# Reading a nanobody interface on ferrous iron transport protein A

An arginine sits on a short loop of bacterial ferrous iron transport protein A, between a largely nonpolar strand and a helix that carries a glutamate. The starting nanobody was modelled against this mixed surface, with all three of its CDR loops in contact. Every structure and binding effect described here was computed, not measured.

Target sequence: MDATLTDLRSETAVLDPLPSRPTSLADLPTGQPARVREVRLPQAGSGHGHGAQLVLRLLEIGFVPGESVSVVAIGPGGREPLAVRVAGALFALRLHEAEHVLVEPL

Starting nanobody: QVQLVESGGGLVQPGGSLRLSCAASGSTSGLLEMGWYRQAPGEQRESVASMDNLGGAYYADSVKGRFTISRDNAKNTVALQMNSLKPEDTAVYYCHAYVFEGGGIVQYWGQGTQVTVSS

Backbone model:
Amino acid sequence: MDATLTDLRSETAVLDPLPSRPTSLADLPTGQPARVREVRLPQAGSGHGHGAQLVLRLLEIGFVPGESVSVVAIGPGGREPLAVRVAGALFALRLHEAEHVLVEPL
Amino acid sequence: QVQLVESGGGLVQPGGSLRLSCAASGSTSGLLEMGWYRQAPGEQRESVASMDNLGGAYYADSVKGRFTISRDNAKNTVALQMNSLKPEDTAVYYCHAYVFEGGGIVQYWGQGTQVTVSS
């Protein structure tokens, strides 16, 4: 049997690498511009109702899909609070709040 | 510059209550968060409660359910209602603020107010 039956096209059903995991605002480097992708609910078994209040508060202040966002400063301890600029306004977020804001780095 | 002035400390029996108050004055346009730390003799200063400019409140585990932080944004004041006080709550309580200023986050501290819980 001649090697002409060997298909040079990849026969593997190996999927393309998955897209990069979504970046949360908590992981966004200081000064990196981004857009809000979504605000996700917390994954706590007992805290589900409190997660909805957090999501509503974040949406009310401007963390809506497509909105420009950046981390402009981090507190003296090097982790939190984050000073976050969104829709032209400045807010303090803790890491556990920022983790709920998924962003698309630009 | 921001100045923080506390009031409301004192001596109280176990199980009693106190209310601390703190007012911020000066250049408060960048005020991000106000709250309370405490320091007992020989210990590190620790966070007790804070409230950010979104209305989010944080409490140390040791005070949850007993202490309530509130904030009056119009007056730039923060208050700490301390109920069911225990001897281990004895400390100097400091008002604290994070302020966005000069491209970074700067901390400001009050002078401290003594809280003593003793039978």
């Amino acid at each position: 049997m001649d090697a002409t039956l060997t298909d040079l096209r990849s026969e593997t059903a190996v999927l393309d690498p998955l897209p990069s995991r979504p970046t949360s605002l908590a992981d966004l480097p200081t000064g990196q511009p981004a857009r809000v992708r979504e605000v996700r609910l917390p994954q706590a078994g007992s805290g589900h109702g409190h997660g909805a209040q957090l999501v509503l508060r974040l949406l009310e202040i401007g963390f809506v899909p497509g909105e420009s966002v950046s981390v402009v400063a981090i507190g003296p301890g090097g982790r939190e609070p984050l000073a976050v600029r969104v829709a032209g306004a400045l807010f303090a977020l803790r890491l556990h709040e920022a983790e709920h804001v998924l962003v698309e780095p630009l | 510059q921001v100045q923080l002035v506390e009031s409301g400390g004192g001596l109280v029996q176990p199980g009693g209550s106190l209310r601390l108050s703190c007012a911020a004055s000066g250049s408060t346009s960048g005020l991000l968060e106000m709250g309370w730390y405490r320091q007992a003799p020989g210990e590190q200063r620790e966070s007790v409660a804070s409230m950010d400019n979104l209305g989010g409140a944080y409490y140390a585990d040791s005070v949850k359910g007993r202490f309530t932080i509130s904030r009056d944004n119009a007056k730039n004041t923060v208050a700490l209602q301390m109920n069911s006080l225990k001897p281990e709550d004895t400390a100097v309580y400091y008002c604290h603020a994070y302020v966005f200023e000069g491209g970074g986050i700067v901390q400001y501290w009050g002078q401290g107010t003594q809280v003593t819980v003793s039978s």

Residues are numbered sequentially along each chain, not by an antibody scheme. Each design was built on and compared with the baseline, the best design up to that point, which was initially the starting nanobody.

## 1. L32W

Replacing L32 in CDR1 with tryptophan put the design far behind in the prediction. The leucine had rested against target L90, and the variant could not be placed on the target reliably. A rigid indole may be too large for this spot.

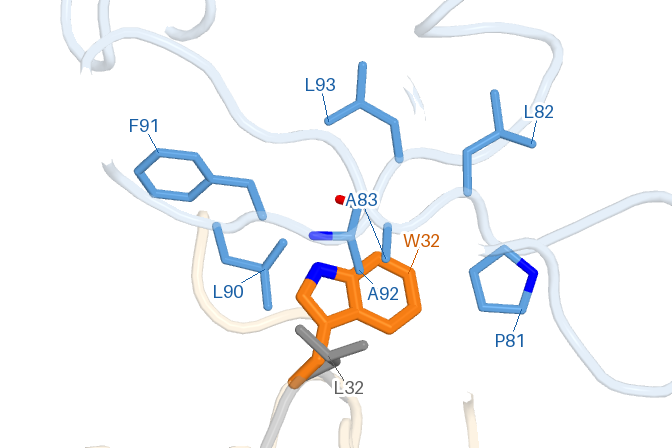
L32W laid onto the earlier pose, with the old side chain in gray, the new one in orange and target residues, including A83, L90 and A92, in blue. Only one of the repeated predictions is pictured each time, with dashes for its possible hydrogen bonds; the description keeps to bonds found in a majority of the models.

## 2. Y98A and F100Q

The paired CDR3 replacements Y98A and F100Q came out far behind in the prediction. Y98 had lain against target P76 and P81, and F100 against target V72, A73 and L90. Without these rings, no dependable pose emerged. Lost nonpolar surface was a likely cause, though neither replacement could be blamed individually.

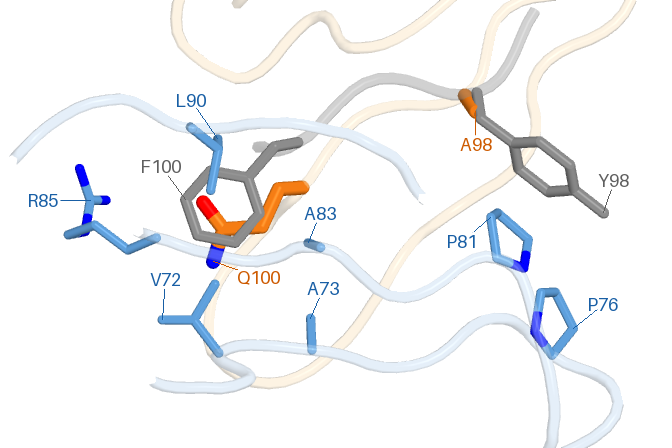
Y98A and F100Q with target V72, A73, P76, P81 and L90.

## 3. L32Y

With tyrosine in place of L32, the design fell well behind the baseline in the prediction. The leucine's contact with target L90 gave way to an uncertain pose. As with tryptophan, a broad aromatic ring seemed a poor substitute for a compact, branched side chain.

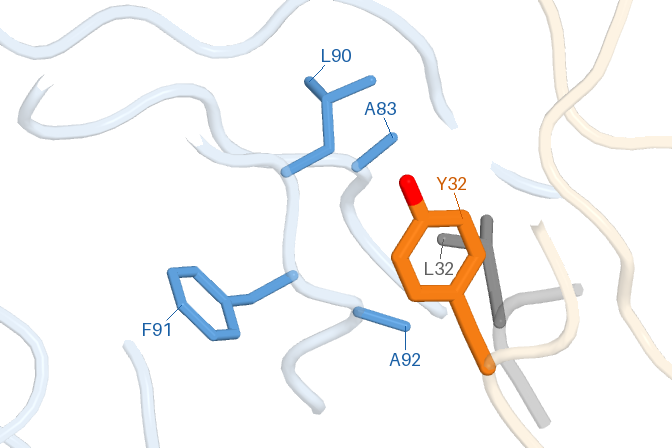
L32Y beside target A83, L90, F91 and A92.

## 4. L54G and G103N

Combining L54G in CDR2 with G103N in CDR3 left the prediction about level. Binder L54 had touched target I61, F91 and L93, and its backbone had hydrogen-bonded to target R57; glycine kept no consistent contact. Binder position 103 went from grazing target V72 and A73 to grazing P81, A92 and R94. Because the nanobody bound in a different pose, the tie did not show that the leucine was dispensable in the original one. The baseline stayed.

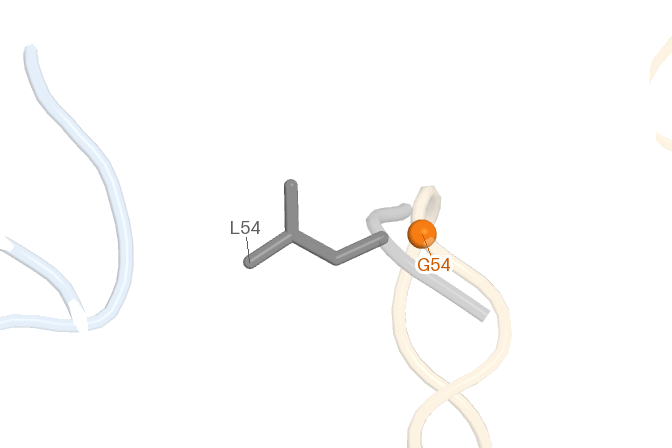
L54G, with the old binder laid onto the new pose and no target residue near enough to be drawn.

## 5. L32R and G104A

A design carrying L32R and G104A came out a long way behind in the prediction, without a trustworthy pose. Binder L32 had met target L90, while G104 had only brushed target A73. A charge beside that target leucine was plausibly unfavorable, but the alanine's share was unknown.

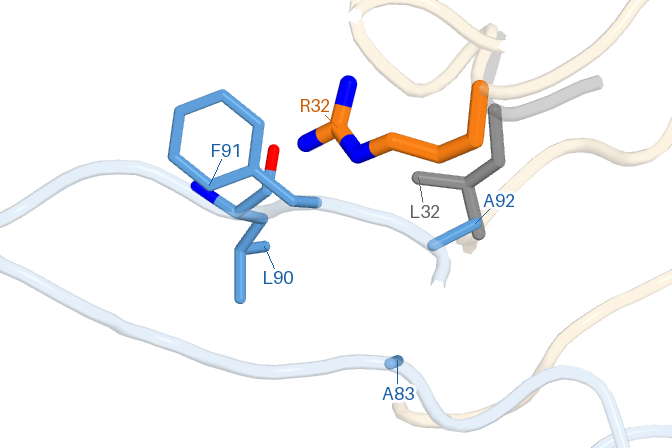
L32R near target A83, L90, F91 and A92.

## 6. F100P

Proline at binder position 100 came out behind in the prediction. The phenylalanine had spanned target V72, A73 and L90, and the variant's placement was uncertain. Proline has less reach and restricts the backbone, and either property could have unsettled CDR3.

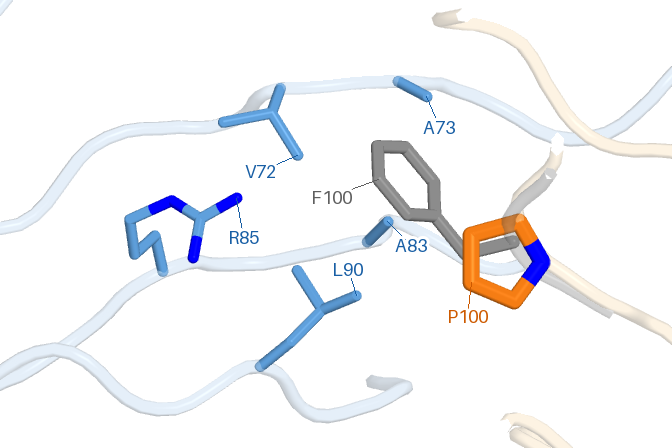
F100P laid onto the earlier pose, with target V72, A73 and L90.

## 7. N53W

The CDR2 replacement N53W made little difference to the prediction. Asparagine had hydrogen-bonded to the backbone of target L90 and A92 and leaned on F91. Tryptophan gave up those bonds, kept F91 and reached target I61, so nonpolar contact may have offset the polar loss. N53 was retained.

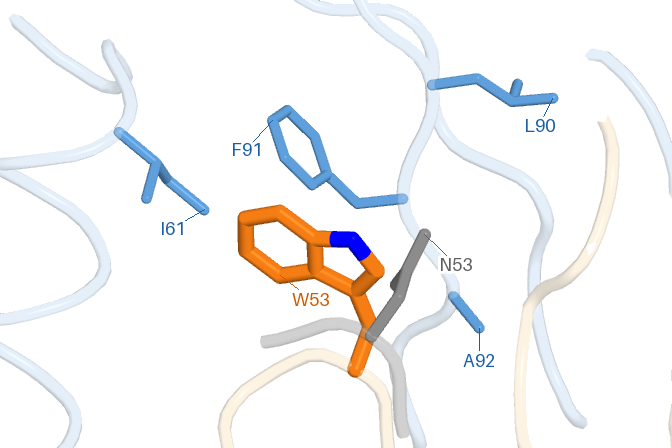
N53W among target I61, L90, F91 and A92.

## 8. I105A

Trimming I105 in CDR3 to alanine set the design behind in the prediction. Isoleucine had nestled among target A73, I74, G75, P81 and A83. A lone methyl group probably could not fill that space, and the model found no secure pose.

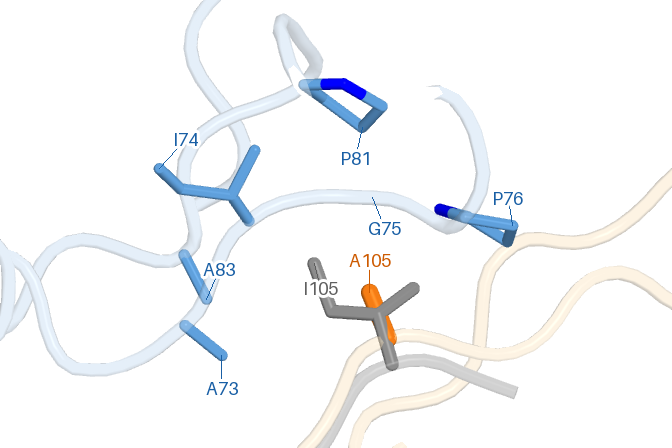
I105A with target A73, I74, G75, P81 and A83.

## 9. Y98N

On its own, Y98N trailed the baseline in the prediction. The tyrosine had covered target P76 and P81, whereas the asparagine variant had no reliable placement. Proline rings stack well against aromatic faces, which a small amide cannot supply.

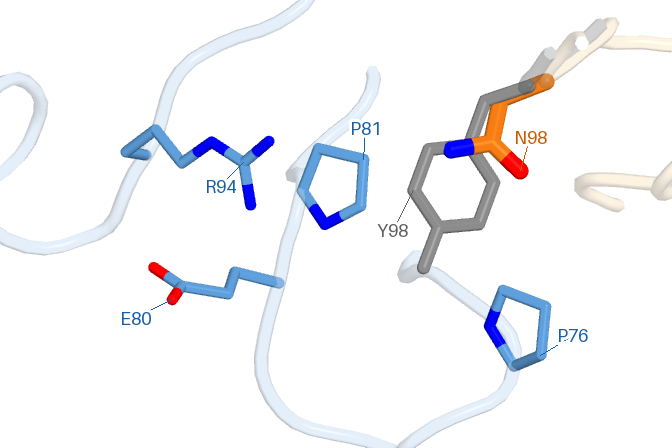
Y98N near target P76, E80 and P81.

## 10. L54M

Methionine in place of binder L54 came out ahead in the prediction and was carried forward. Both residues touched target I61, F91 and L93, and both hydrogen-bonded through their backbone to target R57. The more flexible methionine may have fitted this nonpolar patch better, but the unchanged contacts did not explain the gain.

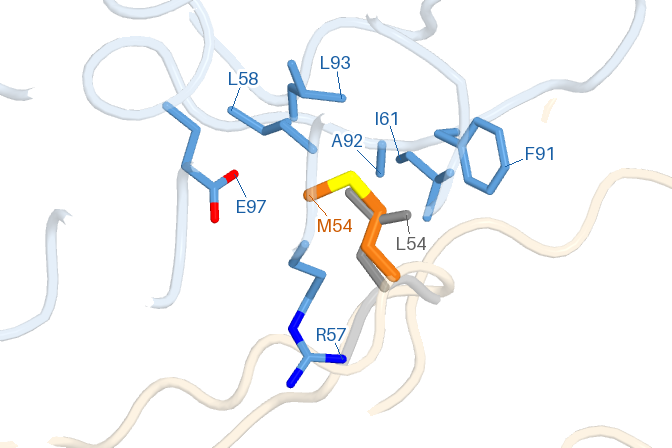
L54M with target R57, I61, F91 and L93.

## 11. D52Y

The CDR2 replacement D52Y moved the design far ahead in the prediction, making it the new baseline. Aspartate had held a negative charge close to target E97. Tyrosine removed that charge and lay against target P81, A92, L93 and R94, while binder M54 gained side-chain contact with target R57.

The gain came even though binder E33 lost its salt bridge to target R94 and binder Y58 its hydrogen bond to target E97. Relief of repulsion, added contact or both could have outweighed those losses.

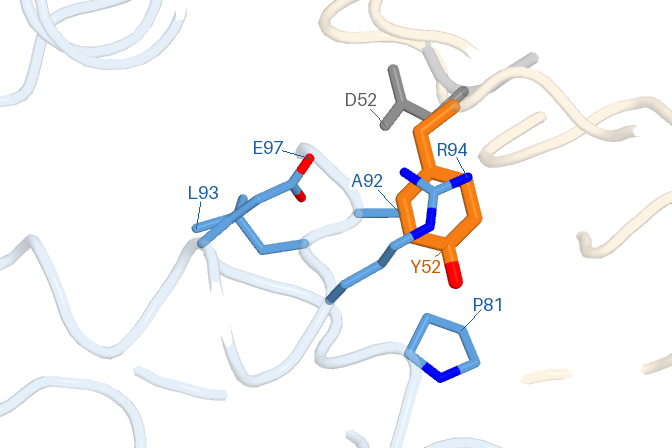
D52Y amid target P81, A92, L93, R94 and E97.

## 12. L32E and Y98N

Together, L32E and Y98N came out far behind in the prediction. In the baseline, L32 touched target L90 and A92, and Y98 touched target P76 and P81; the variant had no convincing pose. Y98N had already been costly alone. A carboxylate on a nonpolar patch may have added to the cost, but L32E was not tested separately.

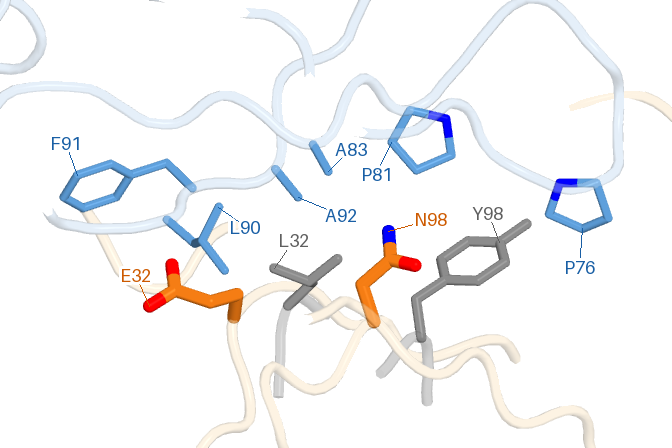
L32E and Y98N with target P76, P81, L90 and A92.

## 13. Y52Q

Exchanging Y52 for glutamine gave roughly a tie in the prediction. Of the tyrosine's target partners, glutamine kept only A92, but it added a hydrogen bond to target E97. Elsewhere, binder L32 reached target F91, M54 reached E97 and Y58 reached R94. Since two quite different neutral residues did equally well, removing the aspartate's charge probably mattered more than adding a ring. Y52 stayed.

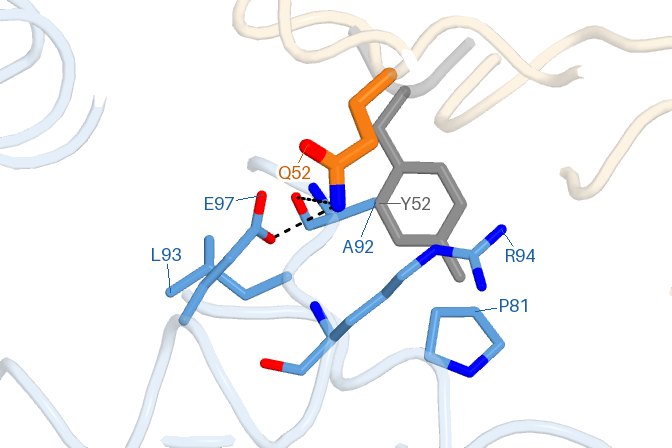
Y52Q beside target P81, A92, R94 and E97.

## 14. Y52D and Q107H

Pairing Y52D with Q107H in CDR3 left the design well behind in the prediction. Binder position 52 lost the tyrosine's contacts and again placed a negative charge near target E97, while histidine touched target P76 just as glutamine had. The salt bridge from binder E33 to target R94 returned without rescuing the design. Design 11 pointed to the aspartate as the likely cause, although Q107H was never isolated.

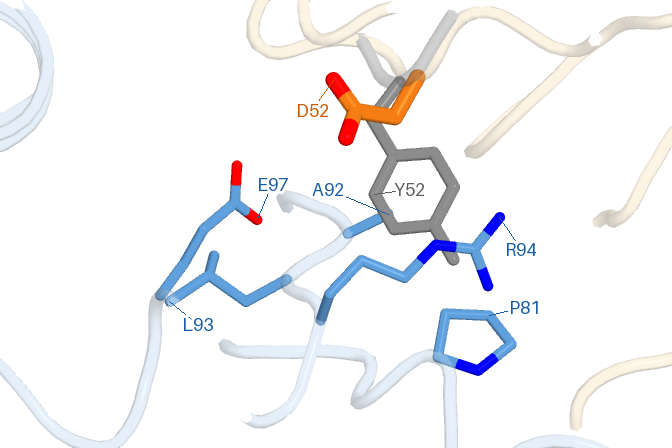
Y52D with target P81, A92, L93, R94 and E97.

## 15. G56I and Y58E

Two CDR2 replacements, G56I and Y58E, came out ahead in the prediction, and both entered the baseline. The old residues had only skimmed target R94. Isoleucine reached the helix bearing target Q53, L54 and R57, and its backbone hydrogen-bonded to R94. Glutamate lay along target R94 and H96, forming a salt bridge with the arginine and a hydrogen bond with the histidine.

These additions apparently outweighed the glutamate's closeness to target E97 and the loss of a hydrogen bond from binder S50 to R94. The credit could not be divided between the replacements.

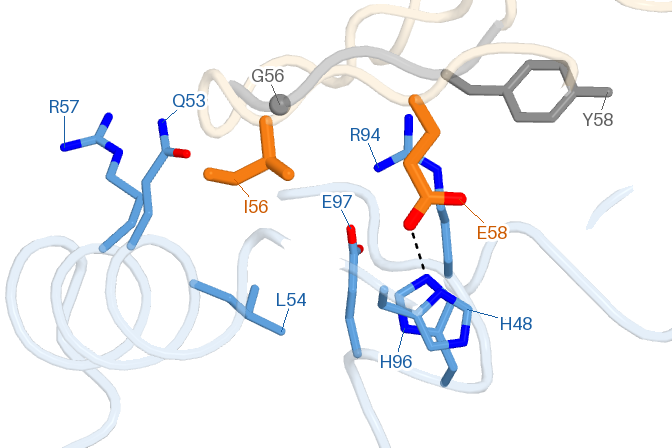
G56I and Y58E with target Q53, L54, R57, R94, H96 and E97.

## 16. M54L

Returning binder M54 to leucine came out about even in the prediction. Leucine kept target R57 and L93, including the backbone hydrogen bond, but did not reach target L58 or I61. Binder I56 lost contact with R57, while S50 gained a hydrogen bond to target R94. Methionine was kept, though its earlier advantage seemed to depend on the surrounding residues.

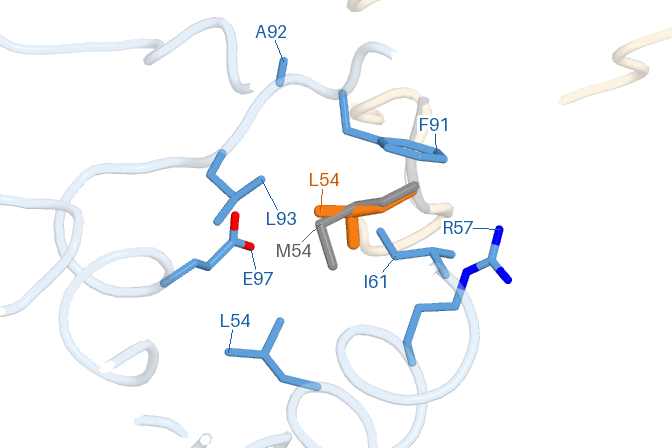
M54L near target L54, R57, I61 and L93.

## 17. M51A and F100V

With M51A in CDR2 and F100V in CDR3, the design finished behind in the prediction. Binder position 51 made only glancing contact with target R94 either way. Valine still touched target L90 but lost the phenylalanine's reach to V72 and A73, while binder L32 picked up target A83. The smaller footprint was a plausible cause, but M51A could also have altered the loop's support.

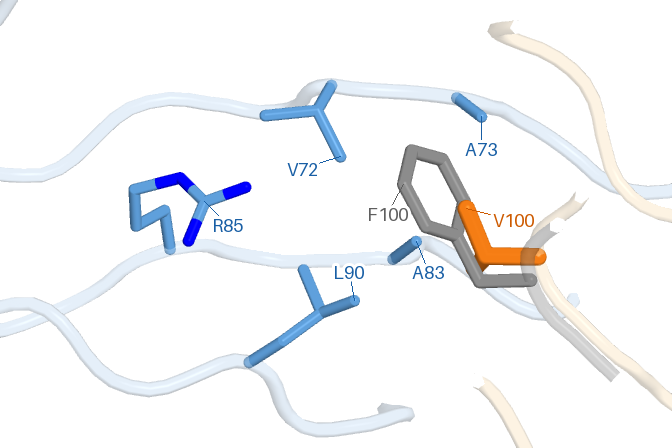
F100V with target V72, A73, A83 and L90.

## 18. G104S

The prediction hardly moved when binder G104 became serine. Both residues merely brushed target A73, suggesting that this position had room for a small side chain but gained nothing from it. Glycine remained.

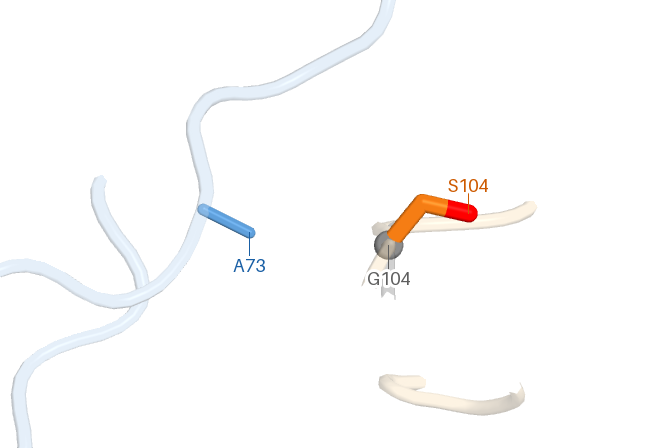
G104S next to target A73.

## 19. S50W and I105W

The tryptophan pair S50W and I105W came out far behind in the prediction. Binder S50 had made a backbone hydrogen bond to target R94, whereas W50 had no lasting contact. W105 hydrogen-bonded to the backbone of target I74 and reached P76, but lost A73.

Its neighbors gave ground too: binder Y98 left target P81 and Q107 left P76, and farther away E58 no longer lay against H96. The added bulk may have displaced useful contacts, though neither tryptophan was tried alone.

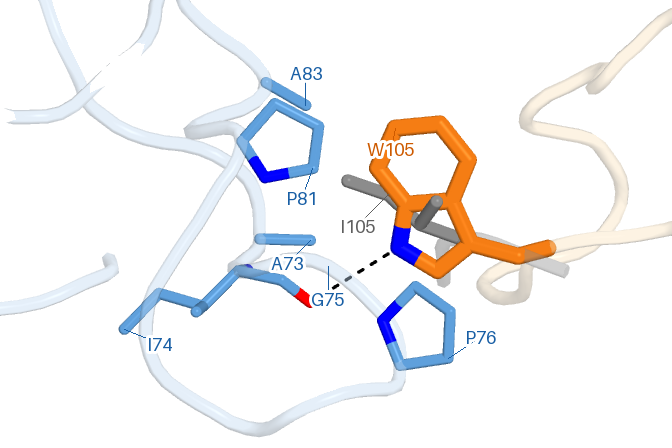
I105W among target A73, I74, G75, P76, P81 and A83.

## What the predictions favor on this target

The best design overall was design 15, which carried D52Y, L54M, G56I and Y58E, all in CDR2. It came out far ahead of the starting nanobody in the prediction, with a confidently modelled interface.

Final nanobody: QVQLVESGGGLVQPGGSLRLSCAASGSTSGLLEMGWYRQAPGEQRESVASMYNMGIAEYADSVKGRFTISRDNAKNTVALQMNSLKPEDTAVYYCHAYVFEGGGIVQYWGQGTQVTVSS

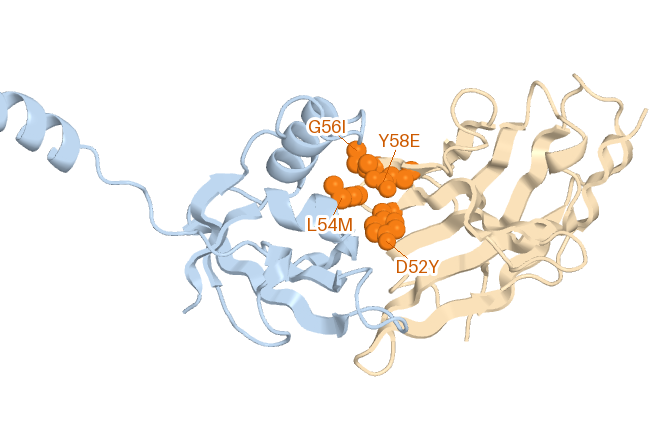
The final complex, with the target in pale blue, the binder in pale orange and the side chains that differ from the start as orange spheres.

On the nonpolar part of the site, the predictions favored the original binder residues: a compact leucine at 32 against target L90 and A92, aromatic rings at 98 over the target prolines and at 100 across V72, A73 and L90, and isoleucine at 105 beside target A73 to G75.

In CDR2, they favored a neutral residue at 52, either tyrosine or glutamine, and methionine or leucine at 54 against target R57 and L93. Position 53 accepted either asparagine's hydrogen bonds or tryptophan's nonpolar contact. Isoleucine at 56 and glutamate at 58 were favored as a pair, extending the interface to the helix around target R57 and engaging R94 and H96.

The predictions argued against large rings or, less certainly, charges at binder position 32, smaller side chains at 98, 100 and 105, and paired tryptophans at 50 and 105. They also argued against aspartate at 52: an acid near target E97 appeared acceptable at 58, where it paired directly with R94, but costly at 52, where it had no such partner.